# Reviewing a minibinder against a Woesebacteria carrier domain

The binder covers a surface made of a short helix, the loop leading into it and a second stretch of turn and loop, with nonpolar side chains and threonines bordered by acidic residues. This surface belongs to a carrier domain-containing protein from Candidatus Woesebacteria. All structures and binding effects here are computed estimates, untested by experiment.

Target sequence: MDETLNINKIKELLASQIGVEPEDIDEEDFFTEDLHMTPTDLTDFTNVLEKEGFNTAKVDFTEIETVGDLIEALFQHEELK

Starting binder sequence: SRRRRRRRELRQKAFILIAVLMQFVRNGPPDDEVDRVERLAREVIERIEANGFDDEFADDLREMRELLDELERQRS

Predicted complex (target, then binder):
């Protein structure tokens, strides 16, 4: 498993969703204040992640504030070995 | 300050809970998470009110309440 490739993919998907370049996304960015996402934007992004094969069903979104939080949560619940 | 820190925390919690509630309404809630998320959302509403942020968060409160009501209708 290559965590770096998955992290890059997640950033690419997020950048495409909100209309920025992947290089503009830092893991320390808050979805609200730094990326200016609405709750609808985040909900739509989770559907994109599911479509691309990431398992969001076990992610505890109530603990998510930054891009890095989401990335970390996705890998904590990795179903593949 | 403590008040500024509490406001920031509650804004972030309201944001994520609204997103999660929207996901539950759209896609059907996971059976083992819906009660916990509803309780967390109601706790955030109470904290906003207890801190006197009602007017500042009026749109967030309305949306959280509407989503909670919709979820209850779907589960009934």
């Amino acid at each position: 498993m290559d965590e770096t490739l998955n992290i890059n993919k997640i950033k690419e998907l997020l950048a495409s969703q909100i209309g920025v370049e992947p290089e503009d996304i830092d893991e320390e960015d808050f979805f609200t204040e730094d990326l200016h996402m609405t709750p609808t934007d985040l909900t739509d992004f989770t559907n994109v992640l599911e479509k691309e094969g990431f398992n969001t069903a076990k992610v505890d979104f109530t603990e998510i504030e930054t891009v890095g939080d989401l990335i970390e949560a996705l890998f904590q619940h990795e179903e593949l070995k | 300050s403590r008040r500024r820190r509490r406001r920031r925390e509650l804004r972030q919690k309201a944001f994520i809970l609204i997103a999660v509630l929207m996901q539950f309404v759209r896609n059907g809630p996971p059976d083992d998470e819906v009660d916990r998320v509803e309780r967390l959302a109601r706790e955030v509403i109470e904290r906003i009110e207890a801190n006197g942020f009602d007017d500042e968060f009026a749109d967030d409160l309305r949306e959280m309440r509407e989503l909670l009501d919709e979820l209850e209708r779907q589960r009934s």

The 76-residue binder makes most of its contacts through its first helix, which runs from target Phe30 across Pro39 to Thr43 and also meets Phe61 and Thr62. Its second helix reaches target Asp60 and Thr62. Each round mutates the binder, beginning from the best design so far.

## The helical face and its borders

Round 1 changes Met22 to Arg, and the variant is predicted to associate far less readily than the starting design. Met22, in the first helix, rests on target Pro39, whereas the arginine variant has no reliable bound model. A long, charged side chain probably suits the nonpolar proline ring poorly.

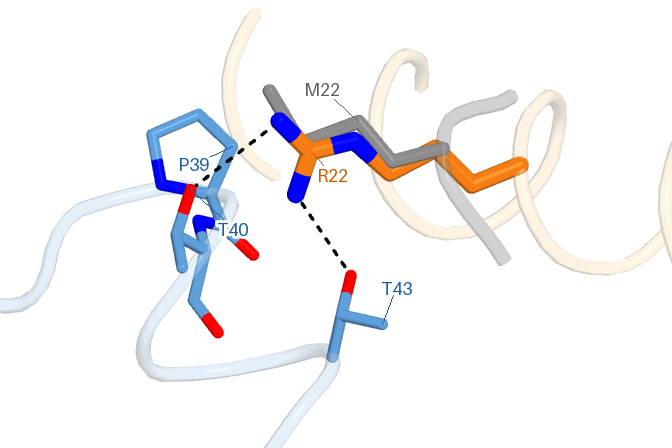
Met22 to Arg near target Pro39, Thr40 and Thr43, with the old side chain gray, the new one orange and target residues blue. Throughout, dashed lines are the polar contacts of just the one model drawn; the text goes by what most predictions agree on, which may be fewer bonds.

Round 2, Leu40 to Ser, is predicted to underperform the starting design. Leu40 reaches from the second helix to target Thr62, and with serine the complex cannot be modeled confidently. The smaller, polar residue may give up that packing or weaken support between the binder's helices.

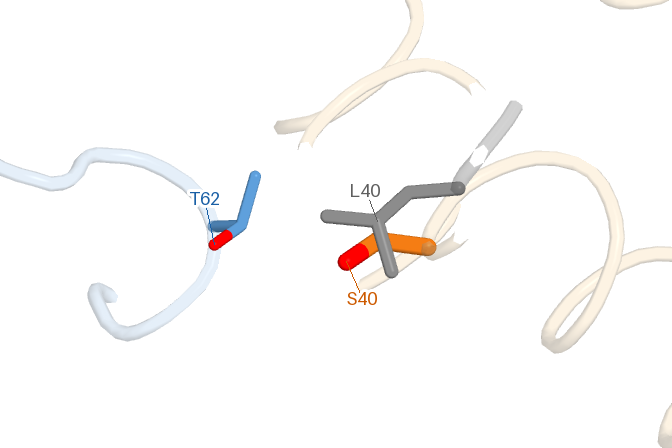
Leu40 to Ser beside target Thr62.

When round 3 introduces Gln23 to Val and Arg36 to His, predicted binding declines. Binder Gln23 only grazes target Thr43 and Thr46, while Arg36 forms a salt bridge with target Asp60. The variant's placement is uncertain. Shorter and mostly neutral, histidine would struggle to keep that bridge, but valine may share responsibility.

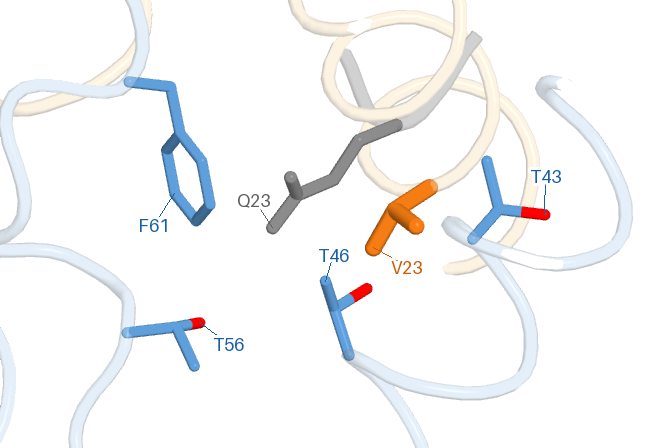
Gln23 to Val near target Thr43, Thr46, Thr56 and Phe61.

The short version for round 4, Phe15 to Met with Gln23 to Glu: likely much worse binding. Binder Phe15 lies against target Phe31, Thr32, Met37, Thr38, Pro39 and Leu42, and no convincing complex emerges for the variant. Flexible methionine may fill this site less well than a flat ring, and glutamate adds negative charge near an acidic target. The starting design stays.

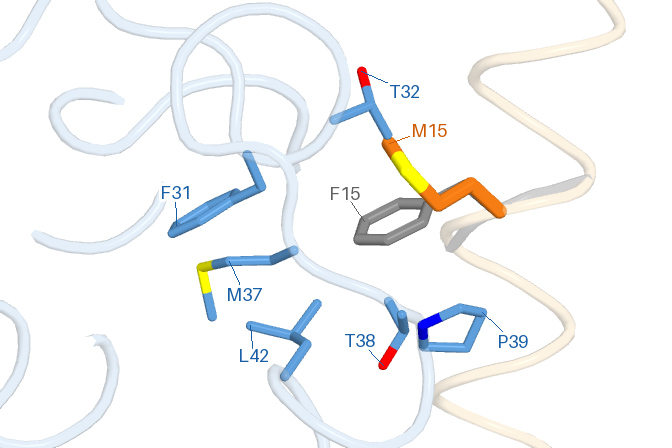
Phe15 to Met laid onto the earlier design's pose, among target Phe31, Thr32, Met37, Thr38, Pro39 and Leu42.

## The first helix and the flanking loops

Round 5 pairs Ile16 to Ser with Met22 to Ile, giving a variant expected to associate more readily than the starting design. Binder Ile16 packs against target Phe61 and Thr62; serine keeps Thr62 and hydrogen bonds to the backbone of target Ile64. Ile22 extends methionine's contact with Pro39 to Thr40 and Thr43. Elsewhere, binder Gln12 gains a hydrogen bond to target Glu33 and contact with Glu65, and binder Val20 meets Thr62. Either mutation could drive the gain, and both are carried forward.

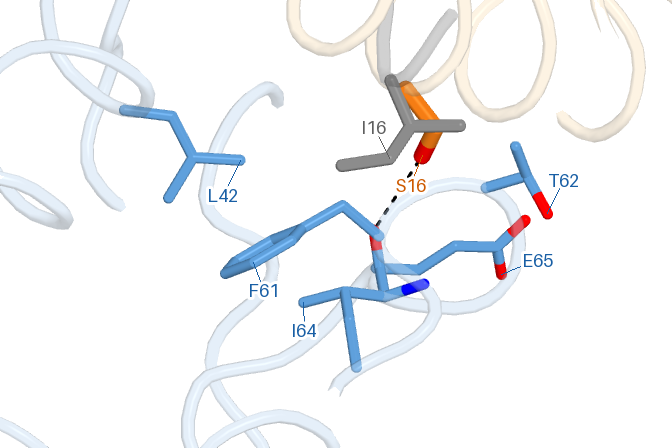
Ile16 to Ser near target Leu42, Phe61, Thr62, Ile64 and Glu65.

Round 6, Gln12 to Arg, outperforms the best design so far in the prediction and is kept. Both side chains pack against target Phe30 and Glu65, but arginine replaces hydrogen bonds to Thr32 and Glu33 with a salt bridge to Glu33. Binder Arg8 loses its contact with that glutamate. Arginine seems to suit the site by pairing a long stem for packing with a charged tip.

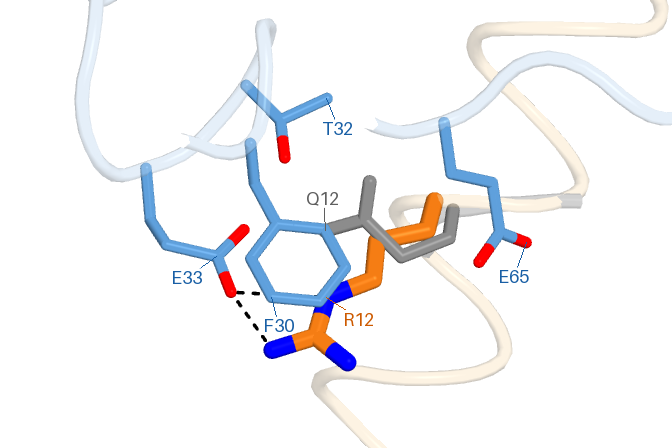
Gln12 to Arg beside target Phe30, Thr32, Glu33 and Glu65.

With Arg12 to Ile and Arg26 to Gln in round 7, predicted binding falls sharply. Ile12 still meets target Phe30 and Glu65, but the bridge to Glu33 passes to binder Arg8. Gln26 gives up arginine's bridge to target Asp44 and only brushes Thr43 and Asn47. Arg8 apparently cannot make up for the combined losses.

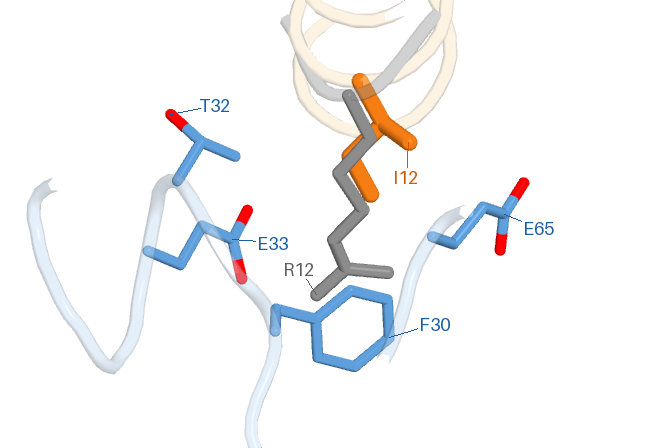
Arg12 to Ile beside target Phe30, Thr32, Glu33 and Glu65.

For round 8, Arg12 to Leu with Ile22 to Glu, the forecast is worse binding. Leu12 likewise keeps the packing and leaves target Glu33 to binder Arg8. Glu22 loses target Pro39 and hydrogen bonds to Thr40 and Thr43, while binder Gln23 gains target Phe61. The new bonds may not repay the cost of partly burying a charge, although the leucine could also explain the decline.

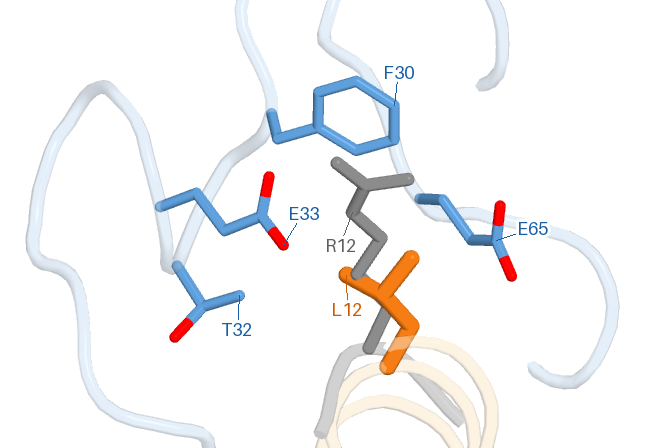
Arg12 to Leu beside target Phe30, Thr32, Glu33 and Glu65.

Round 9 combines Phe15 to Ser and Arg26 to Lys, and the variant is predicted to associate much less readily. It has no dependable bound model. Lysine retains the charge that Arg26 offers target Asp44, whereas serine would leave the ring's site between target Phe31 and Pro39 largely empty. That makes position 15 the likelier cause.

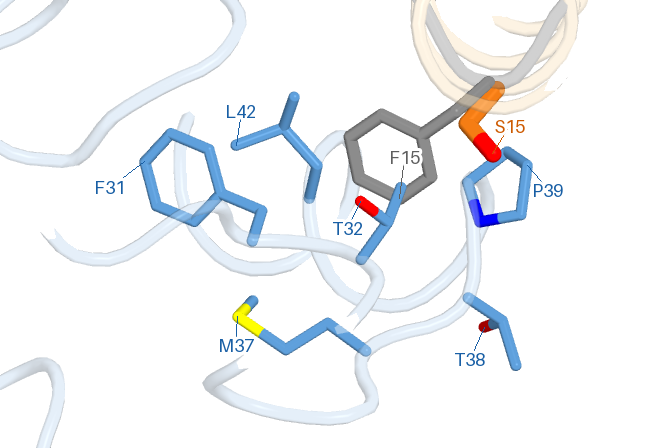
Phe15 to Ser laid onto the earlier design's pose, among target Phe31, Thr32, Met37, Thr38, Pro39 and Leu42.

Round 10, Ile18 to Thr, is predicted to outperform the best design so far and is carried forward. Both residues pack against target Pro39, so the contacts do not explain the gain. Threonine has a similar branched shape, and its hydroxyl may be more comfortable if the position is partly exposed.

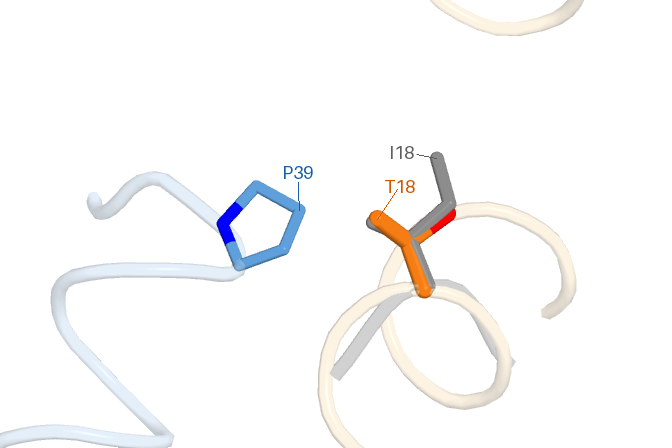
Ile18 to Thr beside target Pro39.

When round 11 introduces Arg12 to Trp and Ile22 to Trp, predicted binding declines steeply. Trp12 leaves target Phe30 and Glu33 to binder Arg8, spreads across Phe31, Thr32 and Glu65, and hydrogen bonds to the backbone of Phe61, Thr62 and Ile64. Trp22 retains only Thr40. Meanwhile, binder Phe15 loses Phe31, Ser16 loses its backbone bond and Val20 loses Thr62. The bulky rings appear to make new contacts at the expense of the existing fit.

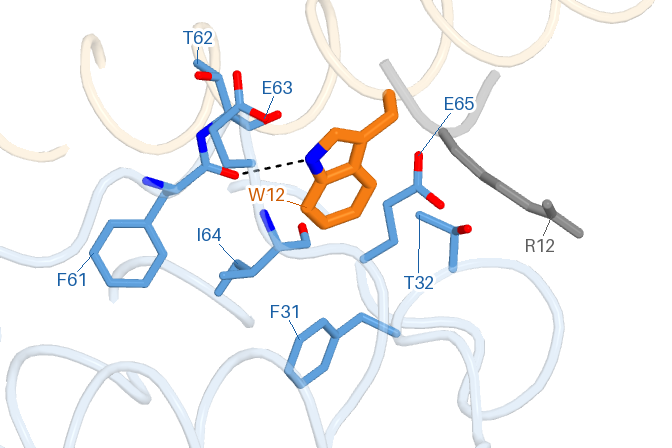
Arg12 to Trp near target Phe31, Thr32, Phe61, Thr62, Glu63, Ile64 and Glu65.

## The Phe31–Pro39 site and its surroundings

The short version for round 12, Phe15 to Arg with Glu63 to Trp: likely far worse binding. Glu63, in the binder's third helix, scarcely reaches target Thr40, and the variant cannot be placed with confidence. Putting a charge against target Phe31 and Leu42 is the more plausible problem, though the tryptophan is not tested alone.

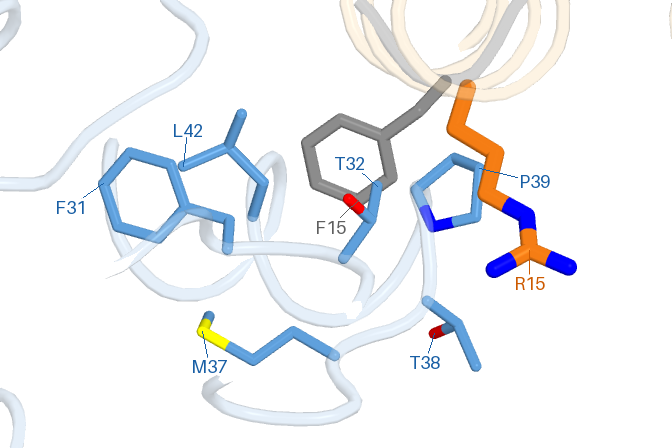
Phe15 to Arg laid onto the earlier design's pose, among target Phe31, Thr32, Met37, Thr38, Pro39 and Leu42.

Round 13 makes Arg12 to Lys and Ile22 to Val, and the variant is expected to associate far less readily. Lys12 packs against target Phe30 and Glu65 but forms no bridge to Glu33, despite its charge. Val22 keeps Thr43 and loses Pro39 and Thr40. Both swaps are conservative, suggesting that exact reach and shape matter at one or both positions.

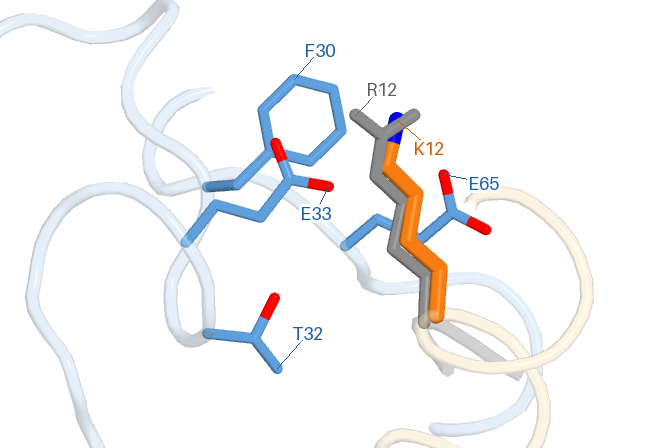
Arg12 to Lys beside target Phe30, Thr32, Glu33 and Glu65.

Round 14, Phe15 to Arg with Leu40 to Met, underperforms the best design so far by a wide predicted margin. Again there is no trustworthy complex. Binder Leu40 now only skims target Thr62, and methionine is similarly nonpolar, so suspicion falls mainly on the loss of the aromatic ring.

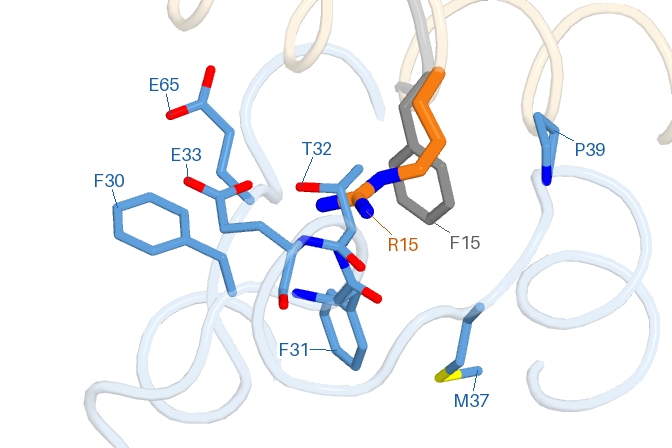
Phe15 to Arg laid onto the earlier design's pose, near target Phe30, Phe31, Thr32, Glu33, Met37, Pro39 and Glu65.

## Around Thr43 and Phe61

When round 15 introduces Arg8 to Leu and Gln23 to Leu, predicted binding improves, and both are kept. Binder position 8 is at the fringe of target Glu33 before and after. Leu23 turns glutamine's glancing contacts into packing against target Thr43 and Phe61. Binder Ala19 loses target Leu42 and its backbone hydrogen bond with Thr43, and Ile22 loses Thr40. Nonpolar packing at position 23 plausibly outweighs these losses, but Leu8 may contribute.

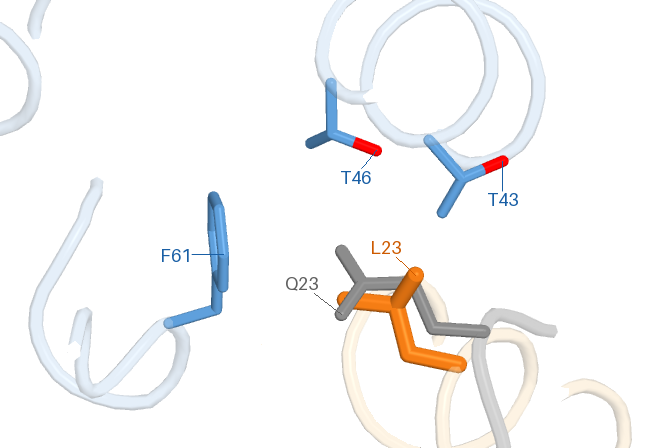
Gln23 to Leu beside target Thr43, Thr46 and Phe61.

For round 16, Glu63 to Asp, the forecast is essentially no change, and the mutation is not adopted. Shortening this binder side chain removes a marginal contact with target Thr40, while binder Arg11 picks up target Thr32. Neither seems to matter much.

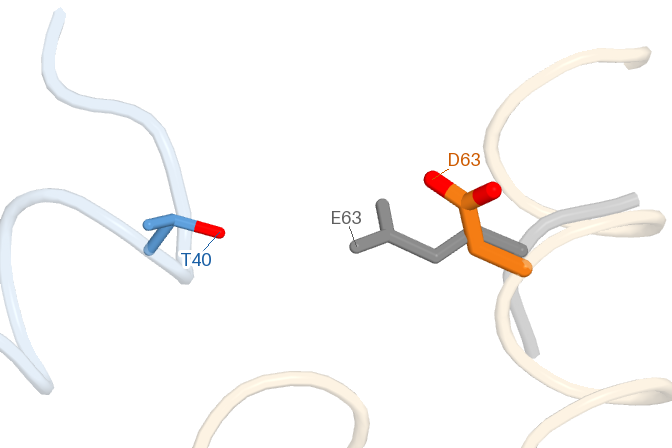
Glu63 to Asp near target Thr40.

Round 17 changes Arg26 to Ala, and the variant is predicted to associate about as readily as the best design so far, which stays. By now binder Arg26 has lost its salt bridge and only brushes target Thr43, Asp44 and Asn47. Alanine makes no lasting contact, so the arginine appears dispensable in this setting.

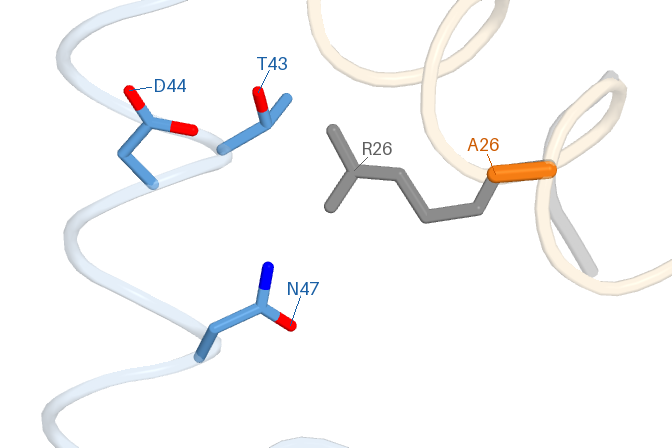
Arg26 to Ala near target Thr43, Asp44 and Asn47.

Round 18, Phe15 to Arg with Leu23 to Ile, is predicted to underperform badly. No reliable bound model results. Branched isoleucine may fit target Thr43 and Phe61 less well than leucine, but arginine at position 15 has now fared poorly with three different partner mutations, which points to it as the main cause.

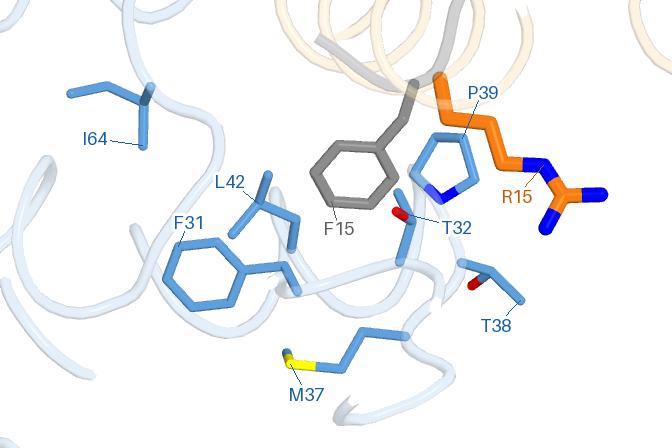
Phe15 to Arg laid onto the earlier design's pose, among target Phe31, Thr32, Met37, Thr38, Pro39, Leu42 and Ile64.

## The interface as a whole

The best design is that of round 15, carrying Arg8 to Leu, Gln12 to Arg, Ile16 to Ser, Ile18 to Thr, Met22 to Ile and Gln23 to Leu. It is predicted to bind far better than the starting design, with a confidently modeled interface.

Final binder sequence: SRRRRRRLELRRKAFSLTAVLILFVRNGPPDDEVDRVERLAREVIERIEANGFDDEFADDLREMRELLDELERQRS

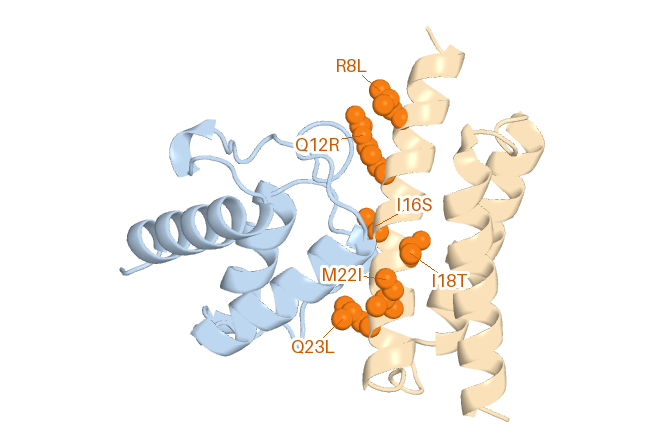
The whole final complex, with the target pale blue, the binder pale orange and side chains that differ from the start as orange spheres.

The predictions favor a helix anchored by binder Phe15 in the site lined by target Phe31, Met37, Pro39 and Leu42. Every replacement fares much worse, although each comes with a second mutation. Along the same helix, they favor Thr18 and Ala19 against target Pro39, and medium-sized nonpolar residues beyond: Ile22 on Pro39 and Thr43, and Leu23 on Thr43 and Phe61. Binder Leu17 and Val20 cover target Thr62, beside a small polar Ser16 that bonds to the Ile64 backbone.

At the acidic borders, the favored design has binder Arg12 paired with target Glu33 and Arg36 with Asp60, the former being better supported. Binder positions 26 and 63 appear to contribute little. The predictions argue against losing the ring at position 15, shrinking Leu40 to serine or placing a charge at position 22. They also discourage replacing Arg12 and Ile22 together, whether with bulky rings or close chemical relatives.